Researcher: The target is a GST C-terminal domain-containing protein from Ericales.

Target sequence: MSLFFMLSFSVTFLQNTVFAPVLRIQPNPHVAAEAEKILSSSLEKIETFWLKENEQFLLGNTQPSMADLSLVCEIMQLEVLDEEDRNRILGPHKKVQQWIEDTKLATRPHFEEIHRLLFEVKANLQEQRLLGANTETESGL

Starting minibinder sequence: MSKEKEKRFEELEKRFQKMLSKAKKKNFSQDDMYELQFMSNAIFFLFHAVRVLAGSPLADDLLDKIESLLEKAEKIVSQ

Predicted complex (target, then binder):
């Protein structure tokens, strides 16, 4: 149940923190804060219930399964966040961070290749936010 | 979103669903399974981003990325 709980809240959080400024829409800070709380709670549940003790991957497997890849990829969507927000959300979850690293190593080079694309998306989002801030002149009209 | 951009989105979405349907019927090496899963998750995320960013110039770039990933995934599924 909680394995797929994060999908809509990750999108809701991103919509109200990263995507809204690109669209020049006022973000809804209450919606973003609620989504962050649920996202952080889901990360804690993964650590507590799904990555027990010395388990390297979900369900005690020695290699990642589809469940591991699906959740790891959902968490990696947070890479489009500014470093401060990403560190605030992921920083407290050391077992999740180790699990992501273990998944990266076990699925090399595919993890690295797909997440290079994600870093490109992050850079494009940052560029669009800066262009929006700088191109609000009406001179010449 | 422009009418042309919306049509491109829908065509790519249909291609993605067709690729997923074909993939479910096949067995793959572990390496190909990992690659397909990562590409599929990325494509899914990018479709969501396009829907949210439909009014932004970024939507075209995101659709280009979707198409590039989908072409690679379709090759794996078709071998």

Modeller: All structures and binding changes discussed here are computed predictions, not experimental observations.

Researcher: What happens with Asp31Val/Leu53Phe in the binder?

Modeller: The pair is predicted to be strongly deleterious. In the starting design, Asp31 hydrogen-bonds to target His110, while Leu53, at the far end of helix 2, rests against target Phe19, Val22 and Leu23. Valine cannot make that side-chain bond, and phenylalanine needs more room. The variant has no reliable docked arrangement, so its contacts are unknown and neither edit can be singled out.

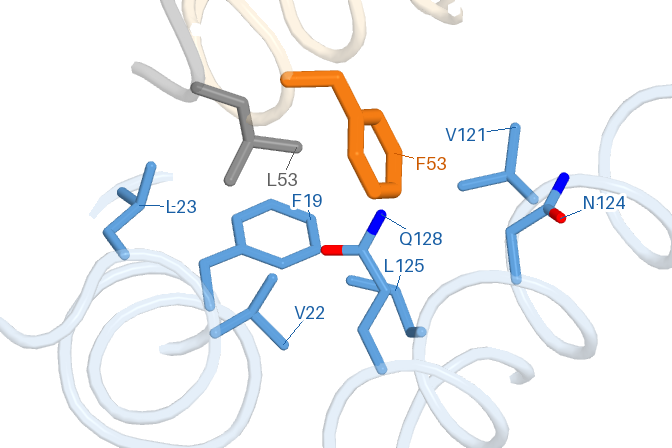
Leu53Phe near target Phe19, Val22 and Leu23, with the old side chain gray, the new one orange and target residues blue. Each close-up shows one of several predicted models, with close polar atoms joined by dashes; the discussion ignores those that don't recur across predictions.

Researcher: And Leu58Trp, in helix 3?

Modeller: That makes binding less likely, by the model. Leu58 lies against target Asn124, Leu125 and Gln128. Tryptophan keeps Asn124 and reaches Val121 but leaves the others, and binder Leu62 loses its hold on Val121. The bulky ring may disturb how the neighbouring side chains fit. The starting design remains the incumbent.

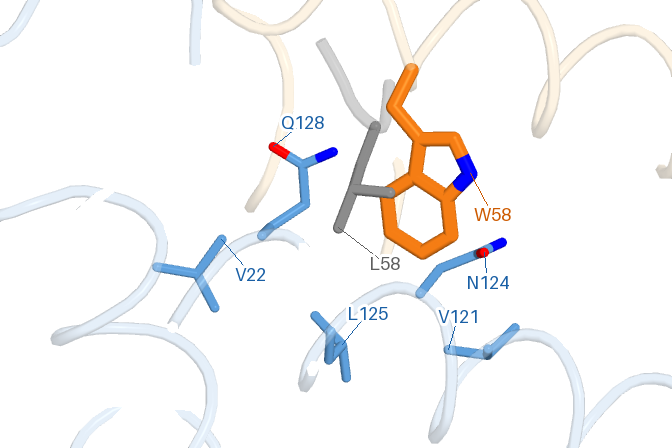
Leu58Trp with target Val121, Asn124, Leu125 and Gln128.

Researcher: What about Tyr34Phe?

Modeller: It is predicted to be deleterious. The ring at this helix 2 position still sits against target Pro64, Leu69 and Thr107, but without the hydroxyl, the hydrogen bond to target Gln63 disappears. Some distant packing goes too. I infer that the hydroxyl helps position the binder.

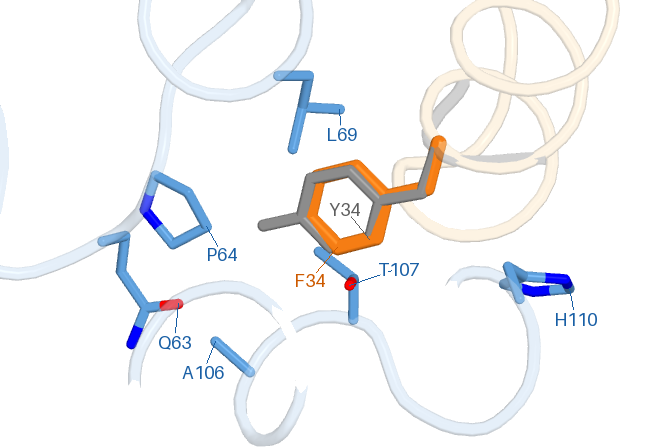
Tyr34Phe with target Gln63, Pro64, Leu69 and Thr107.

Researcher: How does Ser56Asp/Asp61Asn fare?

Modeller: By the model, this variant is much less likely to bind. Loop residue 56 only grazes the target either way, though aspartate puts a charge near the nonpolar target Val22. In helix 3, Asp61 hydrogen-bonds to target Asn124, which asparagine merely brushes. Binder Leu62 and Lys65 also lose contact with target Val121. Helix 3 seems to loosen, but either edit could be responsible.

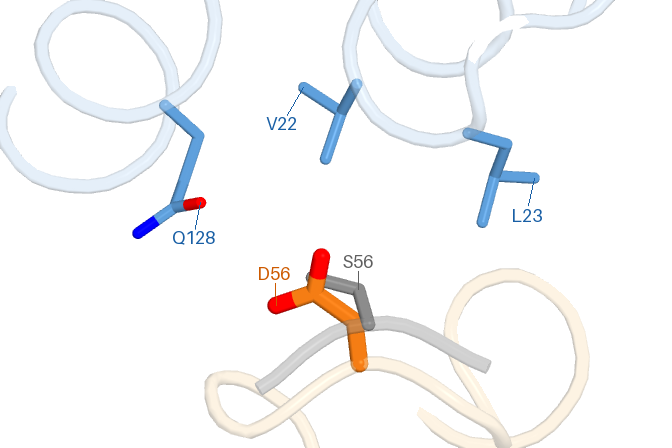
Ser56Asp beside target Val22, Leu23 and Gln128.

Researcher: What does Gln30Phe/Leu58Ile do?

Modeller: The prediction is strongly deleterious. Gln30, early in helix 2, hydrogen-bonds to target Gln63, whereas phenylalanine finds no lasting partner. Ile58 keeps target Asn124 but lets go of Leu125 and Gln128, and binder Leu53 slips off target Phe19 and Val22. Both ends of the interface change, so I cannot divide the blame.

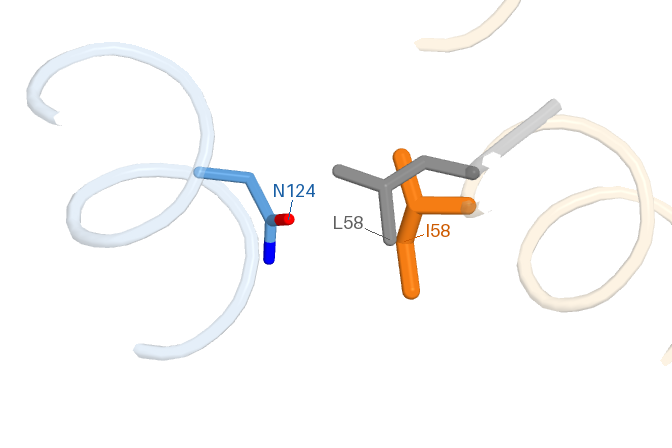
Leu58Ile near target Asn124, with the old binder superimposed on the new pose.

Researcher: And Leu69Met in the binder?

Modeller: Binding becomes far less likely in the model. This helix 3 leucine touches target Ile114 and Leu117, and methionine retains only Leu117. Binder Met39 picks up Ile114, but Leu62 and Lys65 lose target Val121. Branched leucine may seat helix 3 better than a flexible chain does. The starting design is still the incumbent.

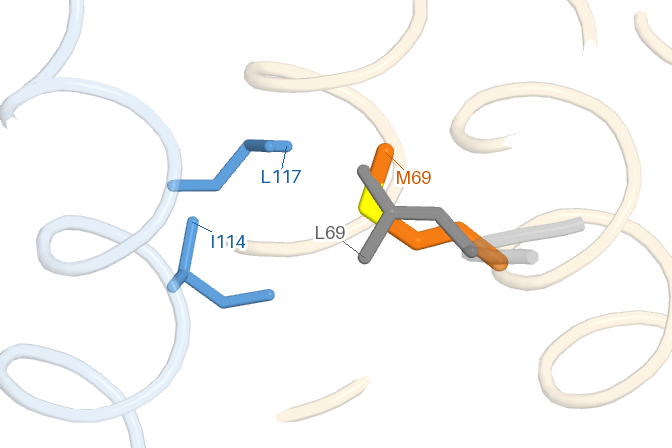
Binder Leu69Met with target Ile114 and Leu117.

Researcher: What comes of Phe38Leu/Val52Ile?

Modeller: Together they are predicted to be beneficial. Phe38, in the middle of helix 2, contacts target Leu69, Cys73, Thr107, His110, Phe111, Ile114 and His115. Leucine keeps just His110, Phe111 and Ile114. Ile52 holds on to target Phe19 while giving up valine's contact with Gln15. Binder Met39 gains target Ile114, and binder Glu35 is no longer close to the like charge of target Glu113. That relief might help, but the contacts offer no clear explanation, and neither edit earns the credit alone. This variant becomes the incumbent.

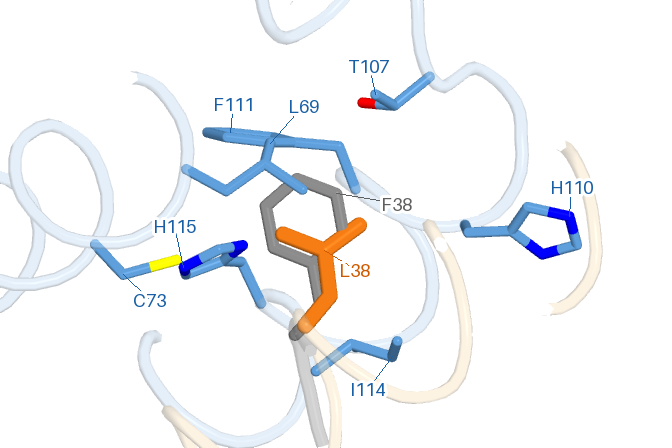
Phe38Leu among target Leu69, Cys73, Thr107, His110, Phe111, Ile114 and His115.

Researcher: On that incumbent, what about Leu53Phe by itself?

Modeller: It is predicted to be highly deleterious. The ring keeps leucine's contacts with target Phe19, Val22 and Leu23 and adds Leu125. However, binder Leu58 loses Leu125, and Asp61 loses its hydrogen bond to target Asn124. The larger side chain plausibly gains its contact at the expense of helix 3.

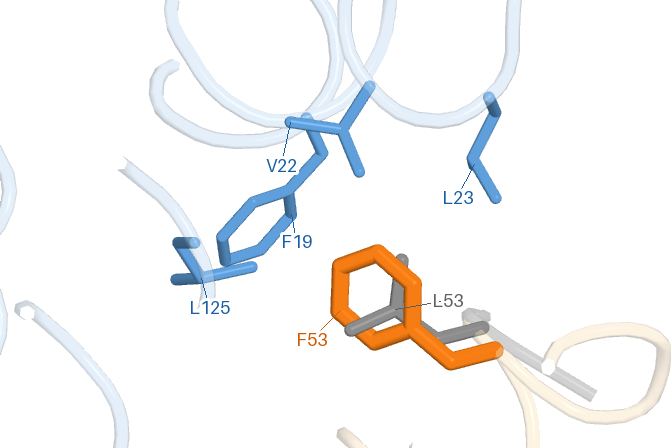
Leu53Phe with target Phe19, Val22, Leu23 and Leu125.

Researcher: How about Ala42Leu?

Modeller: The model makes this variant more likely to bind. In the incumbent, Ala42 of helix 2 hardly reaches target Ile114. Leucine packs against both Ile114 and Leu118, and binder Phe45 gains target Leu14. The longer nonpolar side chain probably fills space that alanine leaves empty on a hydrophobic surface. The edit joins Phe38Leu/Val52Ile in the new incumbent.

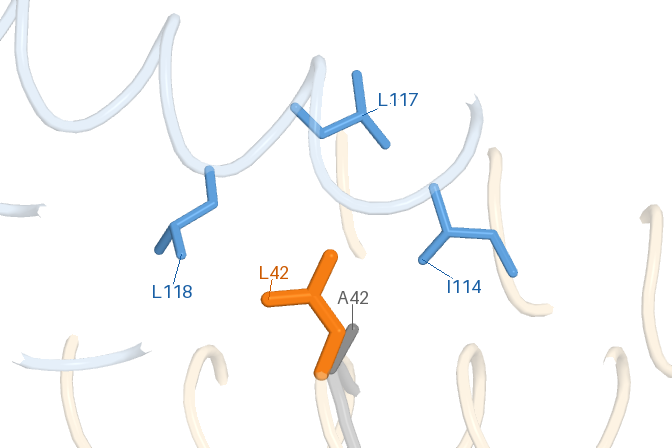
Ala42Leu beside target Ile114, Leu117 and Leu118.

Researcher: And Leu53Tyr?

Modeller: A deleterious edit, according to the prediction. Like phenylalanine, tyrosine keeps target Phe19, Val22 and Leu23 and extends to Leu125. This time the loss elsewhere is binder Phe45's contact with target Leu14. Both aromatic replacements suggest that this spot suits leucine's size and shape better than a ring. Leu53 stays.

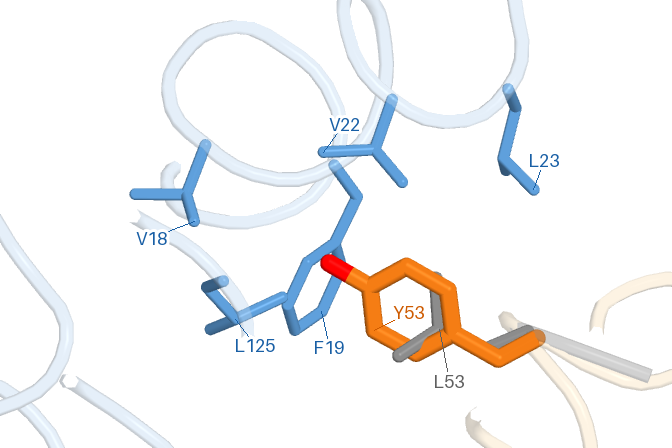
Leu53Tyr with target Phe19, Val22, Leu23 and Leu125.

Researcher: What does Leu46Met/Ala49Tyr give?

Modeller: The pair is predicted to be neutral. Both original helix 2 residues only skim the target. Met46 now meets target Leu117, while Tyr49 lies against target Leu14 and Phe19 and hydrogen-bonds to Gln77. Meanwhile binder Phe45 exchanges target Leu14 and Leu118 for Glu74. The gains and losses may cancel, and the incumbent stands.

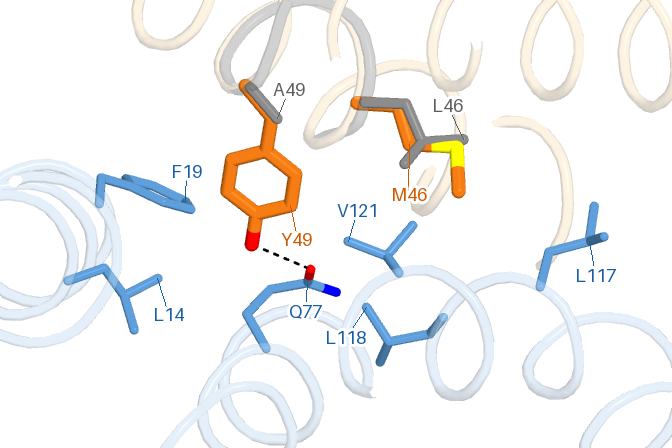
Leu46Met/Ala49Tyr with target Leu14, Phe19, Gln77, Leu117 and Leu118.

Researcher: And Glu35Ala/Asn41Glu?

Modeller: By the model, binding is about as likely as before. Alanine at 35 still touches target His110. Asn41 hydrogen-bonds to the backbone of target Leu69, and glutamate bonds to target Ser70 instead, with both resting on Cys73. One polar link appears to stand in for another, and neither edit is kept.

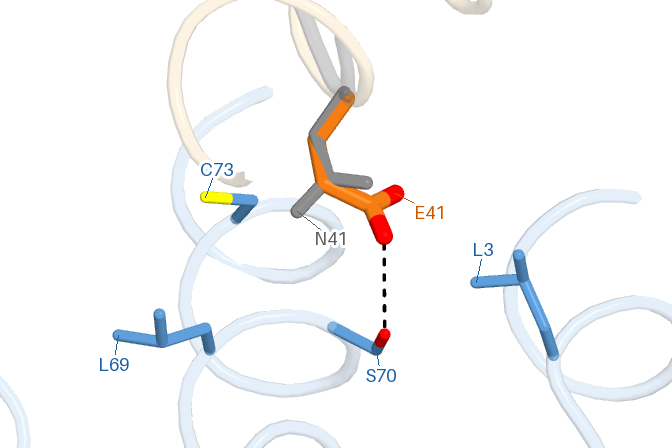
Asn41Glu with target Leu69, Ser70 and Cys73.

Researcher: What about Glu35Gln/Phe45His?

Modeller: The predicted effect is neutral, so the incumbent holds. Glutamine preserves the contact with target His110 without the charge. Phe45 spans target Leu14, Gln77 and Leu118, whereas the smaller, more polar histidine keeps only Gln77. The contacts do not explain why giving up that hydrophobic packing costs so little.

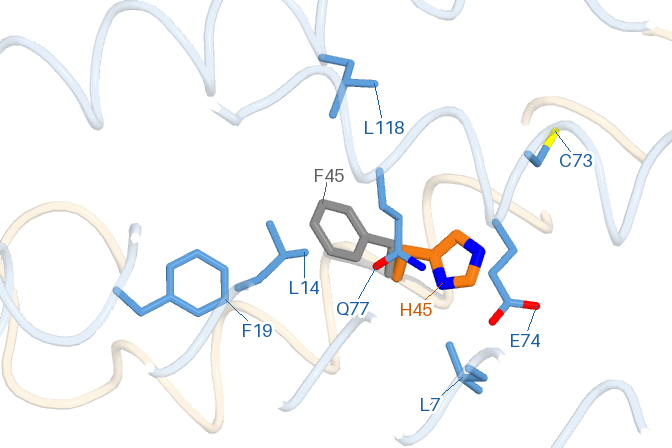
Phe45His with target Leu14, Gln77 and Leu118.

Researcher: How does the reversal Ile52Val fare?

Modeller: It leaves the modelled likelihood of binding essentially unchanged. Either side chain packs against target Phe19, so isoleucine's extra carbon seems to add little here. That hints that Val52Ile was not the main source of the earlier gain, although the background now includes Leu42. The incumbent keeps Ile52.

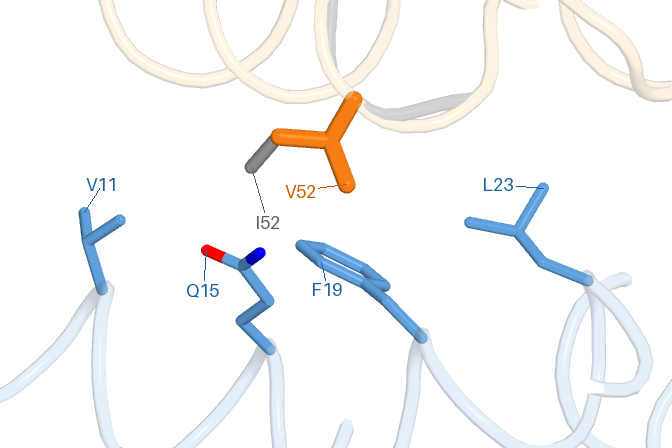
Ile52Val near target Gln15, Phe19 and Leu23.

Researcher: And Asp31Glu/Glu35Asp?

Modeller: This swap comes out neutral in the prediction. Glu31 still touches target His110 but loses aspartate's hydrogen bond. Asp35 takes up a bond to that same histidine and also reaches target Ile114. Binder Tyr34 shifts from target Pro64, whose backbone it bonds to in the incumbent, toward His110. It may be enough for either acidic residue to engage the histidine. The swap is not carried forward.

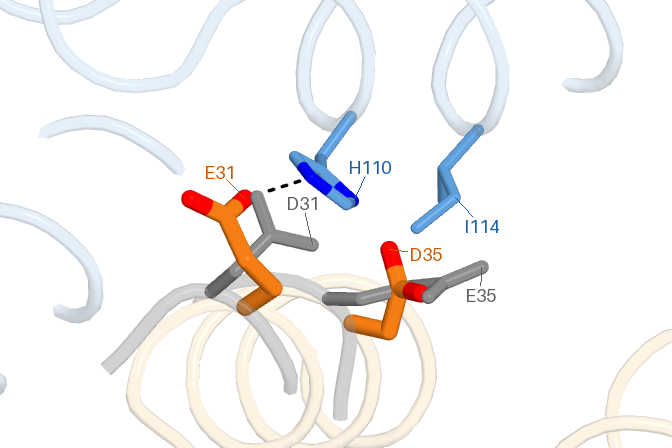
Asp31Glu/Glu35Asp with target His110 and Ile114.

Researcher: What happens with Leu38Phe/Leu58Ile?

Modeller: The variant is neither more nor less likely to bind, by the model, and the incumbent stays. Phe38 regains its broad reach, including target Leu69, Cys73, Thr107 and His115, but binder Leu42 loses target Ile114 and Tyr34 leaves target Pro64. The ring may compete with its neighbours for space, though this pair cannot establish an advantage for Leu38. Ile58 keeps all of leucine's contacts this time, which casts suspicion on Gln30Phe in the earlier pairing without proving it responsible.

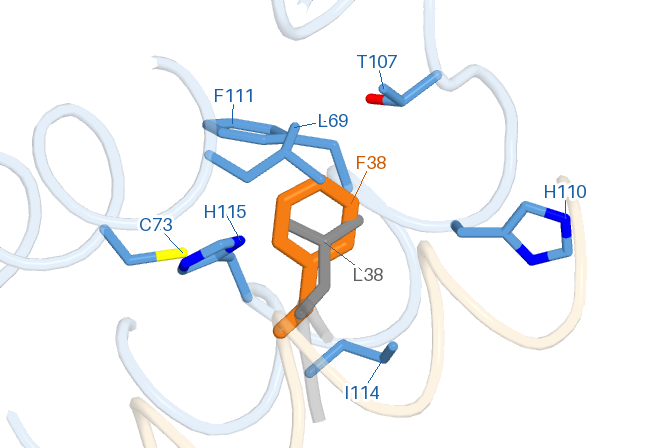
Leu38Phe among target Leu69, Cys73, Thr107, His110, Phe111, Ile114 and His115.

Researcher: And Glu35Gly?

Modeller: Predicted to be neutral, and it is not kept. Glutamate leans on target His110, while glycine scarcely reaches His110 or Ile114. Binder Asp31 gains a backbone hydrogen bond with His110. Along with the alanine, glutamine and aspartate variants, this suggests that the side chain at 35 contributes little.

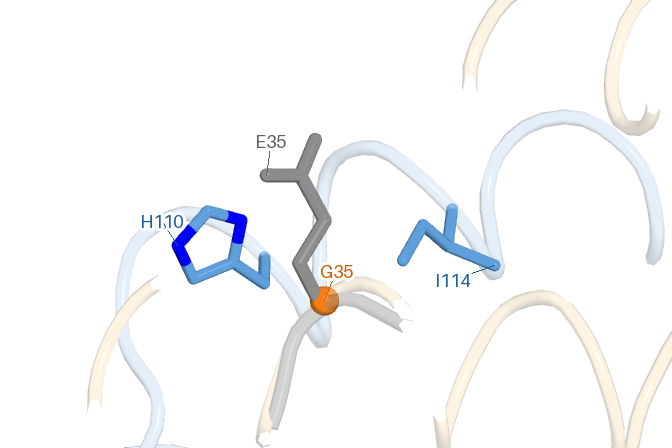
Glu35Gly beside target His110 and Ile114.

Researcher: Which design is best overall?

Modeller: The incumbent carrying Phe38Leu/Ala42Leu/Val52Ile. By the model it is far more likely to bind than the starting design, and its interface is predicted with confidence.

Final sequence: MSKEKEKRFEELEKRFQKMLSKAKKKNFSQDDMYELQLMSNLIFFLFHAVRILAGSPLADDLLDKIESLLEKAEKIVSQ

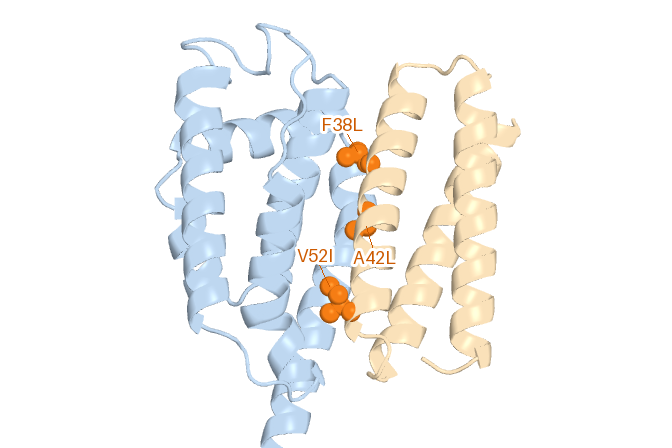
The whole final complex, with the target pale blue, the binder pale orange and side chains that differ from the start as orange spheres.

Researcher: So what does this target want from a binder?

Modeller: The predictions favor well-fitted aliphatic side chains along helices 2 and 3. The clearest gain is binder Leu42 against target Ile114 and Leu118. Beside it, position 38 covers target His110, Phe111 and Ile114 with leucine, though phenylalanine also appears workable. Leucine is favored at binder 53, against target Phe19, Val22 and Leu23, and at binder 69, against target Leu117. Position 58 suits leucine, or perhaps isoleucine, against target Asn124, Leu125 and Gln128, and position 52 takes valine or isoleucine against Phe19.

Polar links frame that packing. The predictions favor keeping the hydroxyl of binder Tyr34 near target Gln63 and Pro64, and an acidic partner for target His110. Binder Gln30 and Asp61, bonding to target Gln63 and Asn124, also look worth keeping, although each was changed only alongside another edit. Binder position 35 is permissive, and 41, 45, 46 and 49 tolerate the paired edits tried.

The predictions argue against aromatic rings at binder 53, tryptophan at 58 and methionine at 69. Several deleterious variants pull binder Leu62, sometimes with Lys65, away from target Val121, so that packing seems worth protecting. A larger side chain appears to help where it fills empty space without displacing its neighbours.